Mutational analysis of a nanobody designed against a DUF4228 domain

The target was a DUF4228 domain-containing protein from Mesangiospermae.

Target sequence: MGGCISSRSSSTFNNIRVVHLNGYVEDFDYPFSVSQVTCNPNKYFLCTPAQLLSTCSMPLRADTQLQPGQVYFMLPYSTLQADVSQLDLVALARKLTAIAKTSRCKANFWLH

Starting nanobody, numbered sequentially along its chain: QVQLQESGGGLVQSGGSLRLSCAASRNIDDMLRMGWYRQAPGNQRELVASIGYLGDLDYVDSVKGRFTISRDIAENTVYLQMNSLNPEDTAVYYCKGTDIVGGSLVAYWGKGTQVTVSS

Folding the sequences together gives this model.
């Protein structure tokens, strides 16, 4: 595979960035809705880092329009289980935010 | 799956000390959080202490200043040093780990180790 949608550093992106639990990062240059980027909505939901760090509303509604320059987390519903504490969610948010800040798109030189 | 094995429990006199160990079957360096919970007869399981992958600590108020959580990444082990024990600390102590496995957030529990503090 191997498109590179954006290069990065610590600078702010105008793209929409979605970070998955396995560390995979997707960038979008179009303001898709939550439903348009969620391939398996029965298993996964989207939220913002702020939502995960607080007790406020999760998941984002399917018709929510994603905002340029914003990072989102694609999380399985198991994240909301009783055995997952708020401290676990804070740790998760910190880890995924760090991935979002340091991730780079790969150049398209892969043999496929 | 991750296995967590507790050890170091036992009978101790009030004012005494114990050190609990929790050996993990995998590297713990990037595990989201590991910690100790306890359950006395008739009570719900409660947090005692936990440590995050960045080294951040959390303690229940009743053990602050007496208990210390730490980890040895090279040995894949988390410790709970328990000093100045009193009979109210009597419980089964459980190790818990929370990790990201295969794109999911998963909690693991050990089988528990008994701590009994006599007067």
């Amino acid at each position: 595979m191997g498109g590179c949608i954006s290069s990065r550093s610590s600078s702010t992106f105008n793209n929409i960035r979605v970070v998955h639990l396995n560390g995979y990062v997707e960038d979008f240059d179009y303001p898709f809705s939550v439903s348009q980027v969620t391939c398996n909505p029965n298993k996964y939901f989207l939220c913002t880092p702020a939502q995960l760090l607080s007790t406020c509303s999760m998941p984002l509604r399917a018709d929510t329009q994603l905002q340029p320059g914003q990072v989102y987390f694609m999380l399985p519903y198991s994240t909301l289980q009783a055995d997952v504490s708020q401290l676990d969610l804070v740790a998760l948010a910190r880890k995924l935010t760090a991935i979002a800040k340091t991730s780079r798109c790969k150049a398209n030189f892969w043999l496929h | 799956q991750v296995q967590l094995q507790e050890s170091g429990g036992g009978l101790v006199q009030s004012g005494g000390s114990l050190r609990l160990s929790c050996a993990a079957s995998r590297n713990i360096d990037d595990m989201l959080r590991m910690g100790w919970y306890r359950q006395a007869p008739g009570n719900q399981r409660e947090l005692v202490a936990s440590i995050g992958y960045l080294g951040d600590l959390d303690y229940v108020d009743s053990v602050k200043g007496r208990f210390t959580i730490s980890r040895d990444i090279a040995e894949n082990t988390v410790y709970l040093q328990m000093n100045s024990l009193n009979p109210e600390d009597t419980a089964v102590y459980y190790c818990k780990g929370t990790d990201i496995v295969g794109g999911s957030l998963v909690a693991y529990w050990g089988k528990g180790t008994q701590v009994t503090v006599s007067s």

All structures and binding outcomes described here were computed, and none was measured.

The first step, L32W/S104H, made the modelled interaction much weaker. L32 in CDR1 had rested against the target's helical A91 and L92, while S104 in CDR3 had only grazed target L21, P76 and S78. The variant could not be placed on the target with confidence. Either ring may have been too bulky for its site.

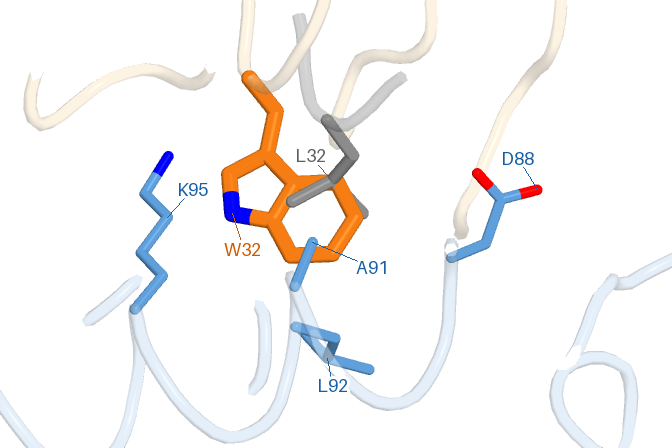
L32W beside target D88, A91, L92 and K95, with the old side chain gray, the new one orange and target residues blue. Dashes in these pictures mark polar contacts in a single prediction; the text counts only contacts that most of the models share.

With D30S/T98S, predicted affinity decreased. Position 30 in CDR1 lost its backbone hydrogen bond to target K95. In CDR3, serine preserved the hydrogen bond from position 98 to target D88 but not the packing, suggesting that the threonine methyl group had been useful. The effects of the two mutations could not be separated.

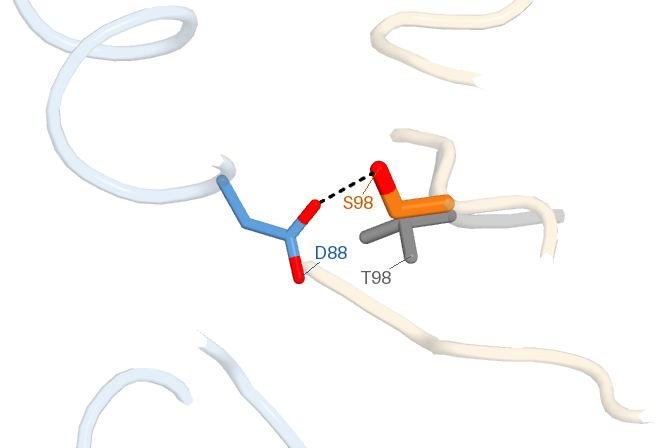
T98S beside target D88.

Y53P/L105P greatly weakened the modelled interaction, leaving no reliable pose. Y53 in CDR2 had lain against target A91 and K95 and hydrogen-bonded to the K95 backbone, and L105 in CDR3 had covered target T79 and V84. Proline offers less surface, lacks a backbone NH and restricts loop shape, any of which could have been costly.

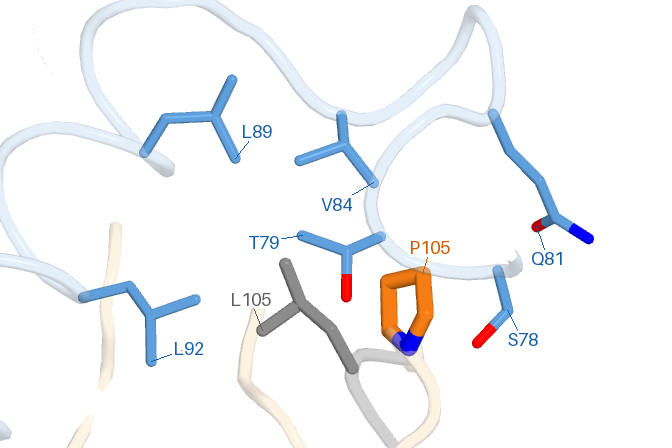
L105P among target S78, T79, Q81, V84, L89 and L92.

The next step, L54H/I100L, also brought a large decrease in predicted affinity. L54 in CDR2 had been at the fringe of target R94, and I100 in CDR3 had packed between target L21 and L92. No credible complex emerged, and the earlier contacts did not explain so large a loss.

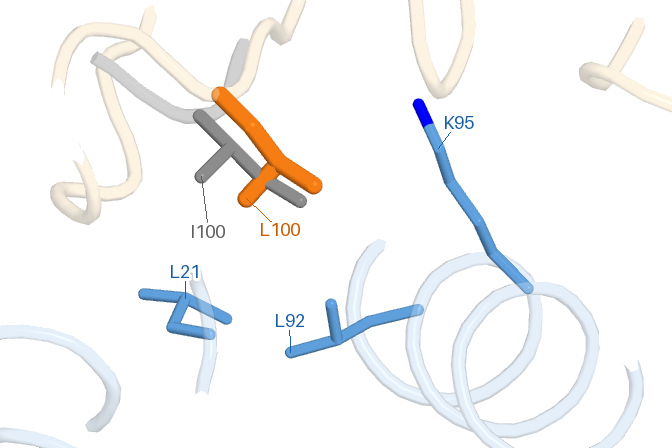
I100L near target L21, L92 and K95.

R33T/T98V increased predicted affinity and became the incumbent. R33 in CDR1 had leaned on target L87, whereas the shorter threonine hydrogen-bonded to target D88. Valine at 98 gave up its predecessor's hydrogen bond to D88 but still packed against it, and the nanobody's L32 and I100 gained contact with target K95. The pair thus seemed to divide the work at D88, with one residue supplying a hydroxyl and the other a compact nonpolar surface.

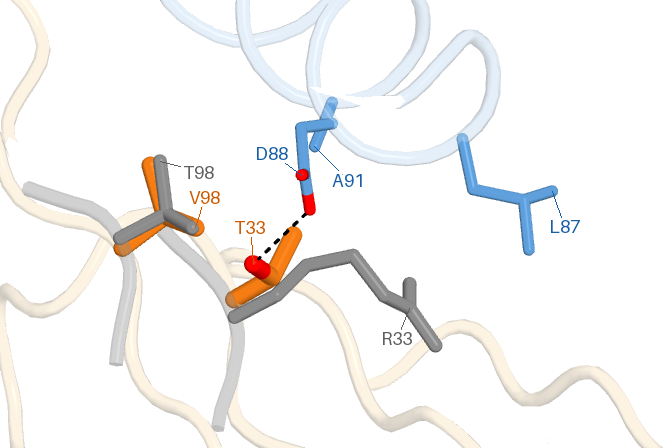
R33T/T98V beside target L87, D88 and A91.

D30Y/S104G left predicted affinity essentially unchanged, and the incumbent was retained. D30, by now only brushing target K95, gave way to a tyrosine with no persistent contact. Glycine removed the hydrogen bond that S104 made to target S78 in the incumbent, but the backbone of nanobody L105 bonded to S78 instead, perhaps compensating. Nanobody L32 lost its packing on K95.

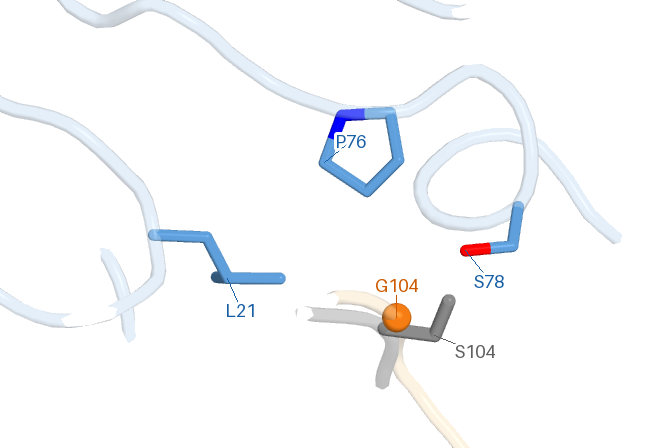
S104G near target L21, P76 and S78.

After D30E/G103R, the modelled interaction was again about as strong as the incumbent's. Glutamate remained as marginal to target K95 as aspartate had been. G103 in CDR3 had skimmed target L21 and P76, while arginine reached N22 and Y44 and hydrogen-bonded to the latter. Elsewhere, nanobody Y53 bonded to the K95 backbone and A107 lost its packing on target D83. The longer reach brought no net benefit.

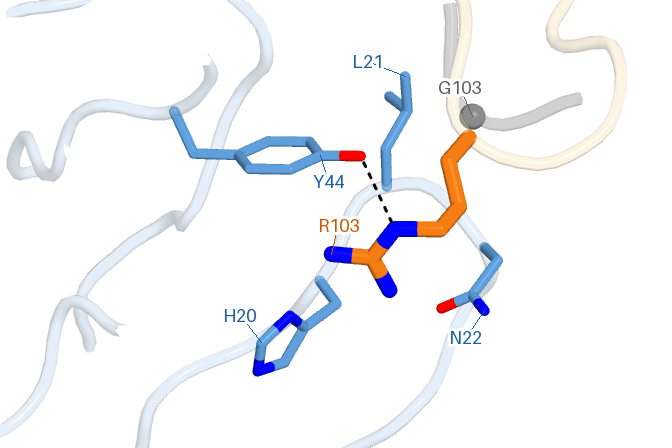
G103R near target H20, L21, N22 and Y44.

L32K/I100M sharply decreased predicted affinity, and no dependable pose was found. In the incumbent, L32 had covered target A91, L92 and K95, and I100 had packed against L21 and K95. Lysine would bring a positive charge onto a largely nonpolar patch beside K95, while methionine would replace a branched side chain with a more flexible one. Either could have disrupted the fit.

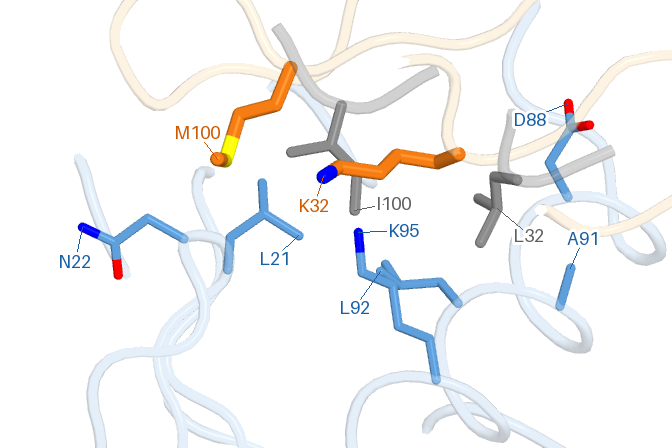
L32K/I100M among target L21, N22, D88, A91, L92 and K95.

The single mutation G52A strengthened the modelled interaction and was carried forward. Glycine at this CDR2 position had made no lasting contact, but the alanine methyl met target L87. Nanobody T33 also settled against L87, and Y53 gained packing on target A91 and a hydrogen bond to the K95 backbone, although I100 and A107 loosened from target K95 and D83, respectively. Alanine may have filled a small gap, steadied CDR2, or both.

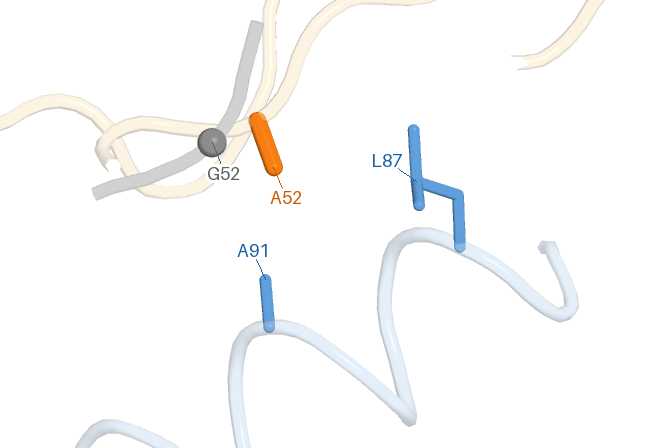
G52A beside target L87 and A91.

L57I/A107I made no appreciable difference to predicted affinity and was not kept. Both isomers at CDR2 position 57 stayed at the margin of target L87. Isoleucine at CDR3 position 107 packed against target D83, which alanine had only grazed, but extra nonpolar surface against an acidic loop residue apparently offered little.

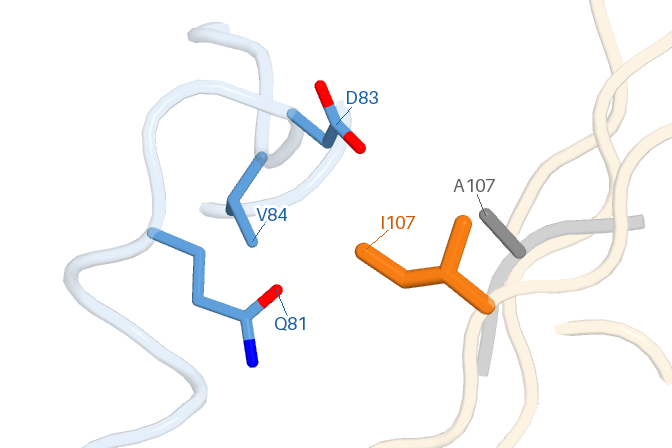
A107I near target Q81, D83 and V84.

With I51R/V98D, the modelled interaction became far weaker and no pose could be trusted. V98 had packed directly against target D88, so aspartate would set two carboxylates side by side. I51 in CDR2 had scarcely touched target L87, but this position usually faces into the nanobody fold, where arginine could also have been disruptive.

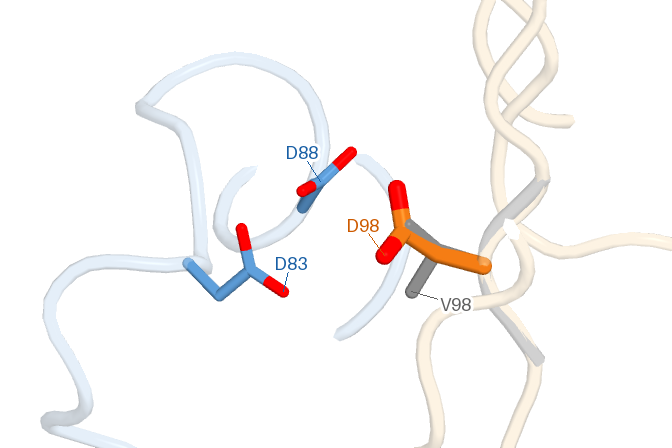
V98D, laid onto the earlier design's pose, near target D83 and D88.

D30N alone left predicted affinity about level, and the incumbent stood. The backbone hydrogen bond that D30 made to target K95 in this design faded to a glancing contact. Neither that bond nor the negative charge appeared important, in keeping with the earlier tolerance of tyrosine and glutamate.

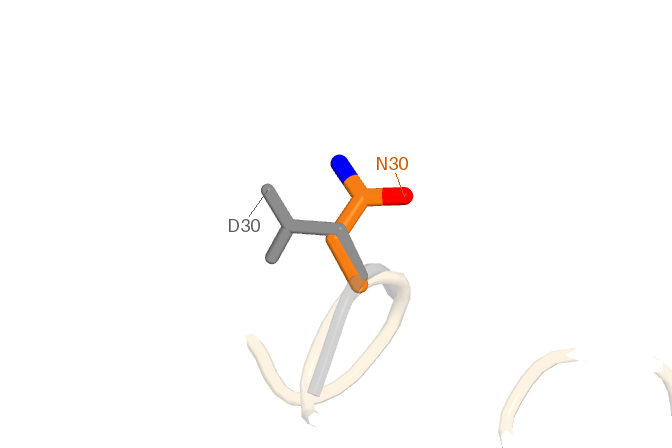
D30N, with no target residue close enough to be drawn.

K96N/I100M caused a steep decrease in predicted affinity, with no convincing complex. K96, at the base of CDR3, had formed a salt bridge with target D88 and a hydrogen bond to the backbone of target D83. Asparagine has neither the charge nor the reach to reproduce that arrangement. However, I100 had been packing on target L21 and L92, and methionine there had already accompanied a large loss, so the lysine's contribution remained uncertain.

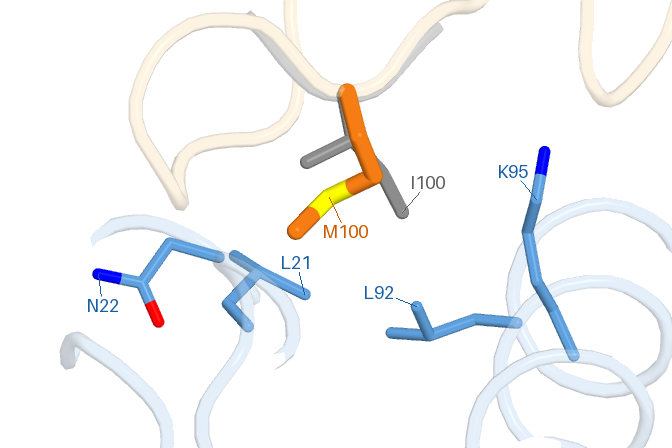
I100M, laid onto the earlier design's pose, near target L21, N22, L92 and K95.

S50L/V98G made the modelled interaction much weaker. Leucine at CDR2 position 50 packed on target L87, which serine had hardly reached, but nanobody T33 lost its own contact with L87. Glycine at 98 no longer engaged target D88. A gap beside D88, a more flexible CDR3 or crowding around L87 could each have outweighed the new contact.

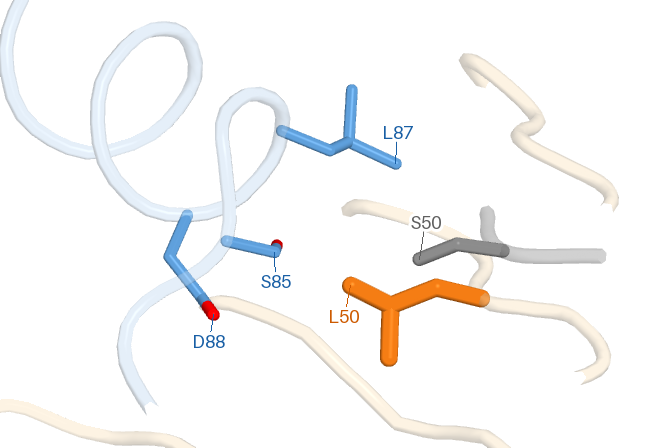
S50L beside target S85, L87 and D88.

For L54N/I100L, predicted affinity held roughly steady, and the pair was not adopted. Asparagine gave up the packing of L54 on target R94, while leucine at 100 kept target L21 and L92 and added K95. Nanobody L47, S104 and A107 gained contacts with target L87, S78 and D83, respectively, as T33 and A52 lost packing. Leucine was therefore acceptable at 100 here, implying that the earlier loss with L54H/I100L arose from the histidine or from the different background.

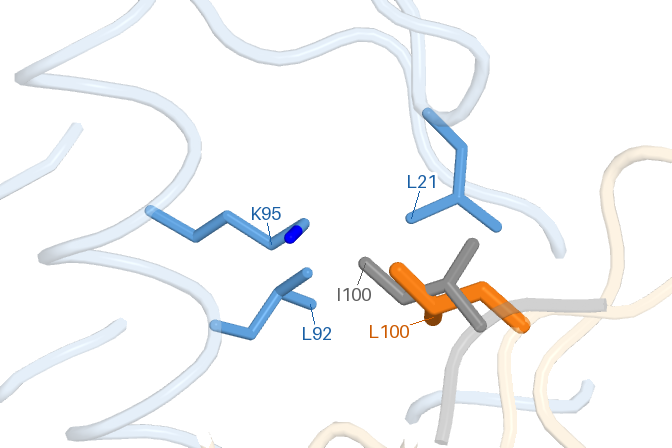
I100L beside target L21, L92 and K95.

D58S/G103D likewise had little effect on predicted affinity and did not displace the incumbent. Serine at CDR2 position 58 packed on target L87 as aspartate had, and D103 packed against and hydrogen-bonded to target Y44. The backbone of nanobody L105 gained a bond to target Q81, while T33 and A52 slipped from L87. Side chains of either charge at 103 had now reached Y44 without a net gain.

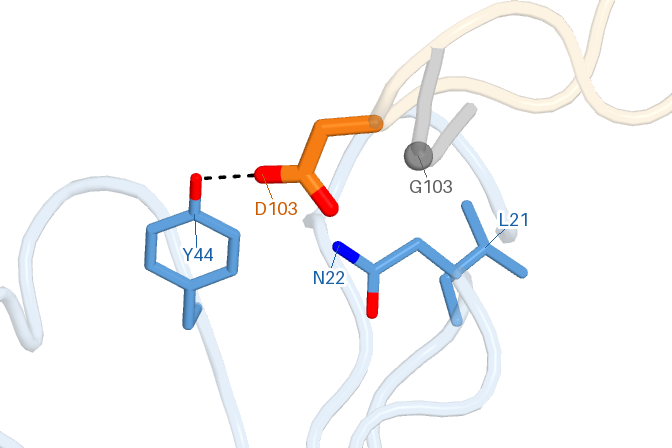
G103D near target L21, N22 and Y44.

L54D/S104E increased predicted affinity and became the new incumbent. Aspartate turned the nonpolar contact between L54 and target R94 into a salt bridge, and nanobody D56 also closed on that arginine. Glutamate hydrogen-bonded to target S78, whereas S104 had only brushed target L21 in the preceding incumbent. Nanobody L47 replaced T33 and A52 against target L87, and I100 regained K95. Charge pairing was a plausible source of the gain, since neutral asparagine at 54 had not engaged R94, but neither mutation was tested alone.

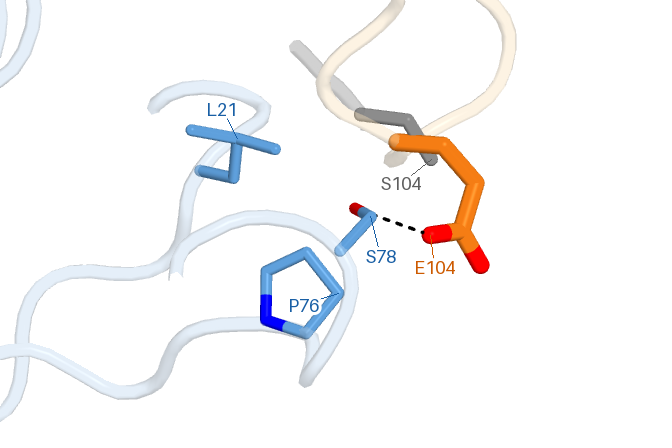
S104E near target L21, P76 and S78.

T33Y/V98R produced a large decrease in predicted affinity. Locally the contacts looked favorable: tyrosine kept the hydrogen bond to target D88 and packed on L87 and D88, while arginine added a salt bridge to D88. However, nanobody D56 lost its salt bridge to target R94, D58 left L87, and the hydrogen bond from Y53 moved from the backbone of target K95 to that of R94. The larger side chains probably displaced CDR2, at a cost that new CDR1 contacts with K95 did not offset.

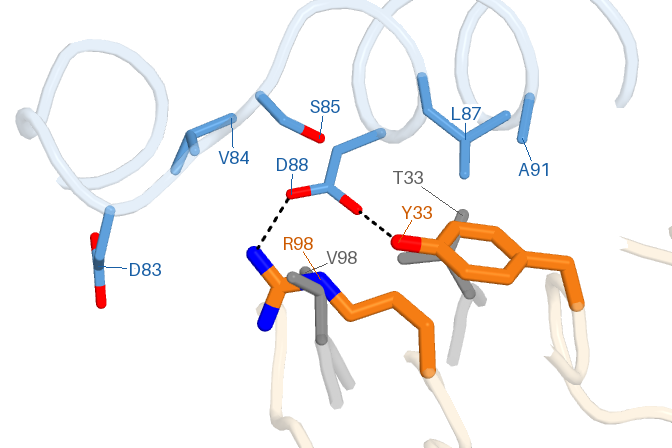
T33Y/V98R among target D83, V84, S85, L87, D88 and A91.

With T33Y/D58S, the modelled interaction was also much weaker. Tyrosine packed on target L87 and D88 but lacked the threonine's hydrogen bond, while position 58 stayed against L87. Nanobody L32 and E104 gained packing, but I100 left target K95 and the L105 backbone lost its bonds to target S78 and Q81. Because D58S had been tolerated earlier, the tyrosine was the likelier cause, perhaps by shifting CDR3 from its seat.

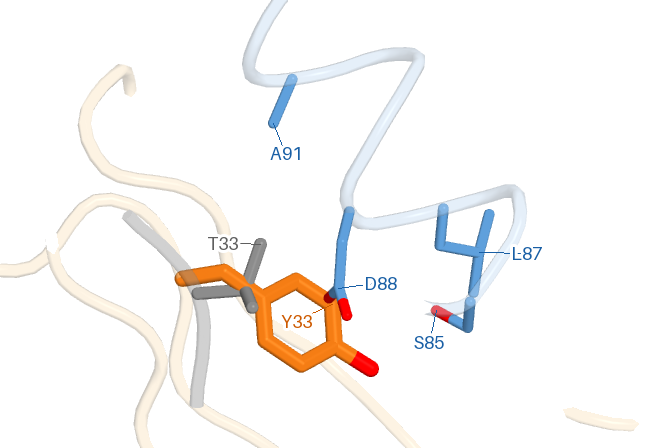
T33Y beside target S85, L87, D88 and A91.

The best design overall was the incumbent established by L54D/S104E. It carried R33T/G52A/L54D/T98V/S104E, had a confidently modelled interface, and far exceeded the starting nanobody in predicted affinity.

Final sequence: QVQLQESGGGLVQSGGSLRLSCAASRNIDDMLTMGWYRQAPGNQRELVASIAYDGDLDYVDSVKGRFTISRDIAENTVYLQMNSLNPEDTAVYYCKGVDIVGGELVAYWGKGTQVTVSS

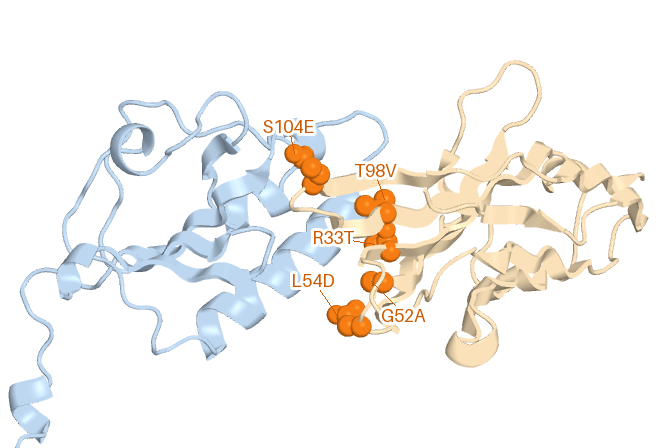
The final complex, with the target pale blue, the nanobody pale orange and side chains that differ from the start shown as orange spheres.

Taken together, the predictions favored a binder organized around target D88, with lysine at nanobody position 96 for the salt bridge, threonine at 33 for a hydrogen bond and valine at 98 for close packing. They also favored aliphatic side chains at 32, 100 and 105, covering target A91 and L92, L21 and K95, and T79 and V84, respectively. Y53 lay along target K95, while L47 and D58 met target L87. Alanine was preferred to glycine at 52, the only gain traced to a single mutation, although its direct contact with L87 did not persist.

Around this core, the predictions favored aspartates at 54 and 56 facing target R94, glutamate at 104 bonding to target S78, and a backbone at 105 able to bond to target S78 and Q81. Framework W109 and CDR3 A107 lay against target D83. The changes tried at 57, 103 and 107, and most of those at 30, made little difference.

The predictions disfavored variants with tyrosine at 33, with serine, glycine or a charged residue at 98, with tryptophan or lysine at 32, with methionine at 100, without the lysine at 96, or with prolines at 53 and 105, although all these mutations were judged in pairs. Overall, the modelled interface was best served by compact side chains near target D88, nonpolar cover for the neighboring hydrophobic surface and complementary charge at R94.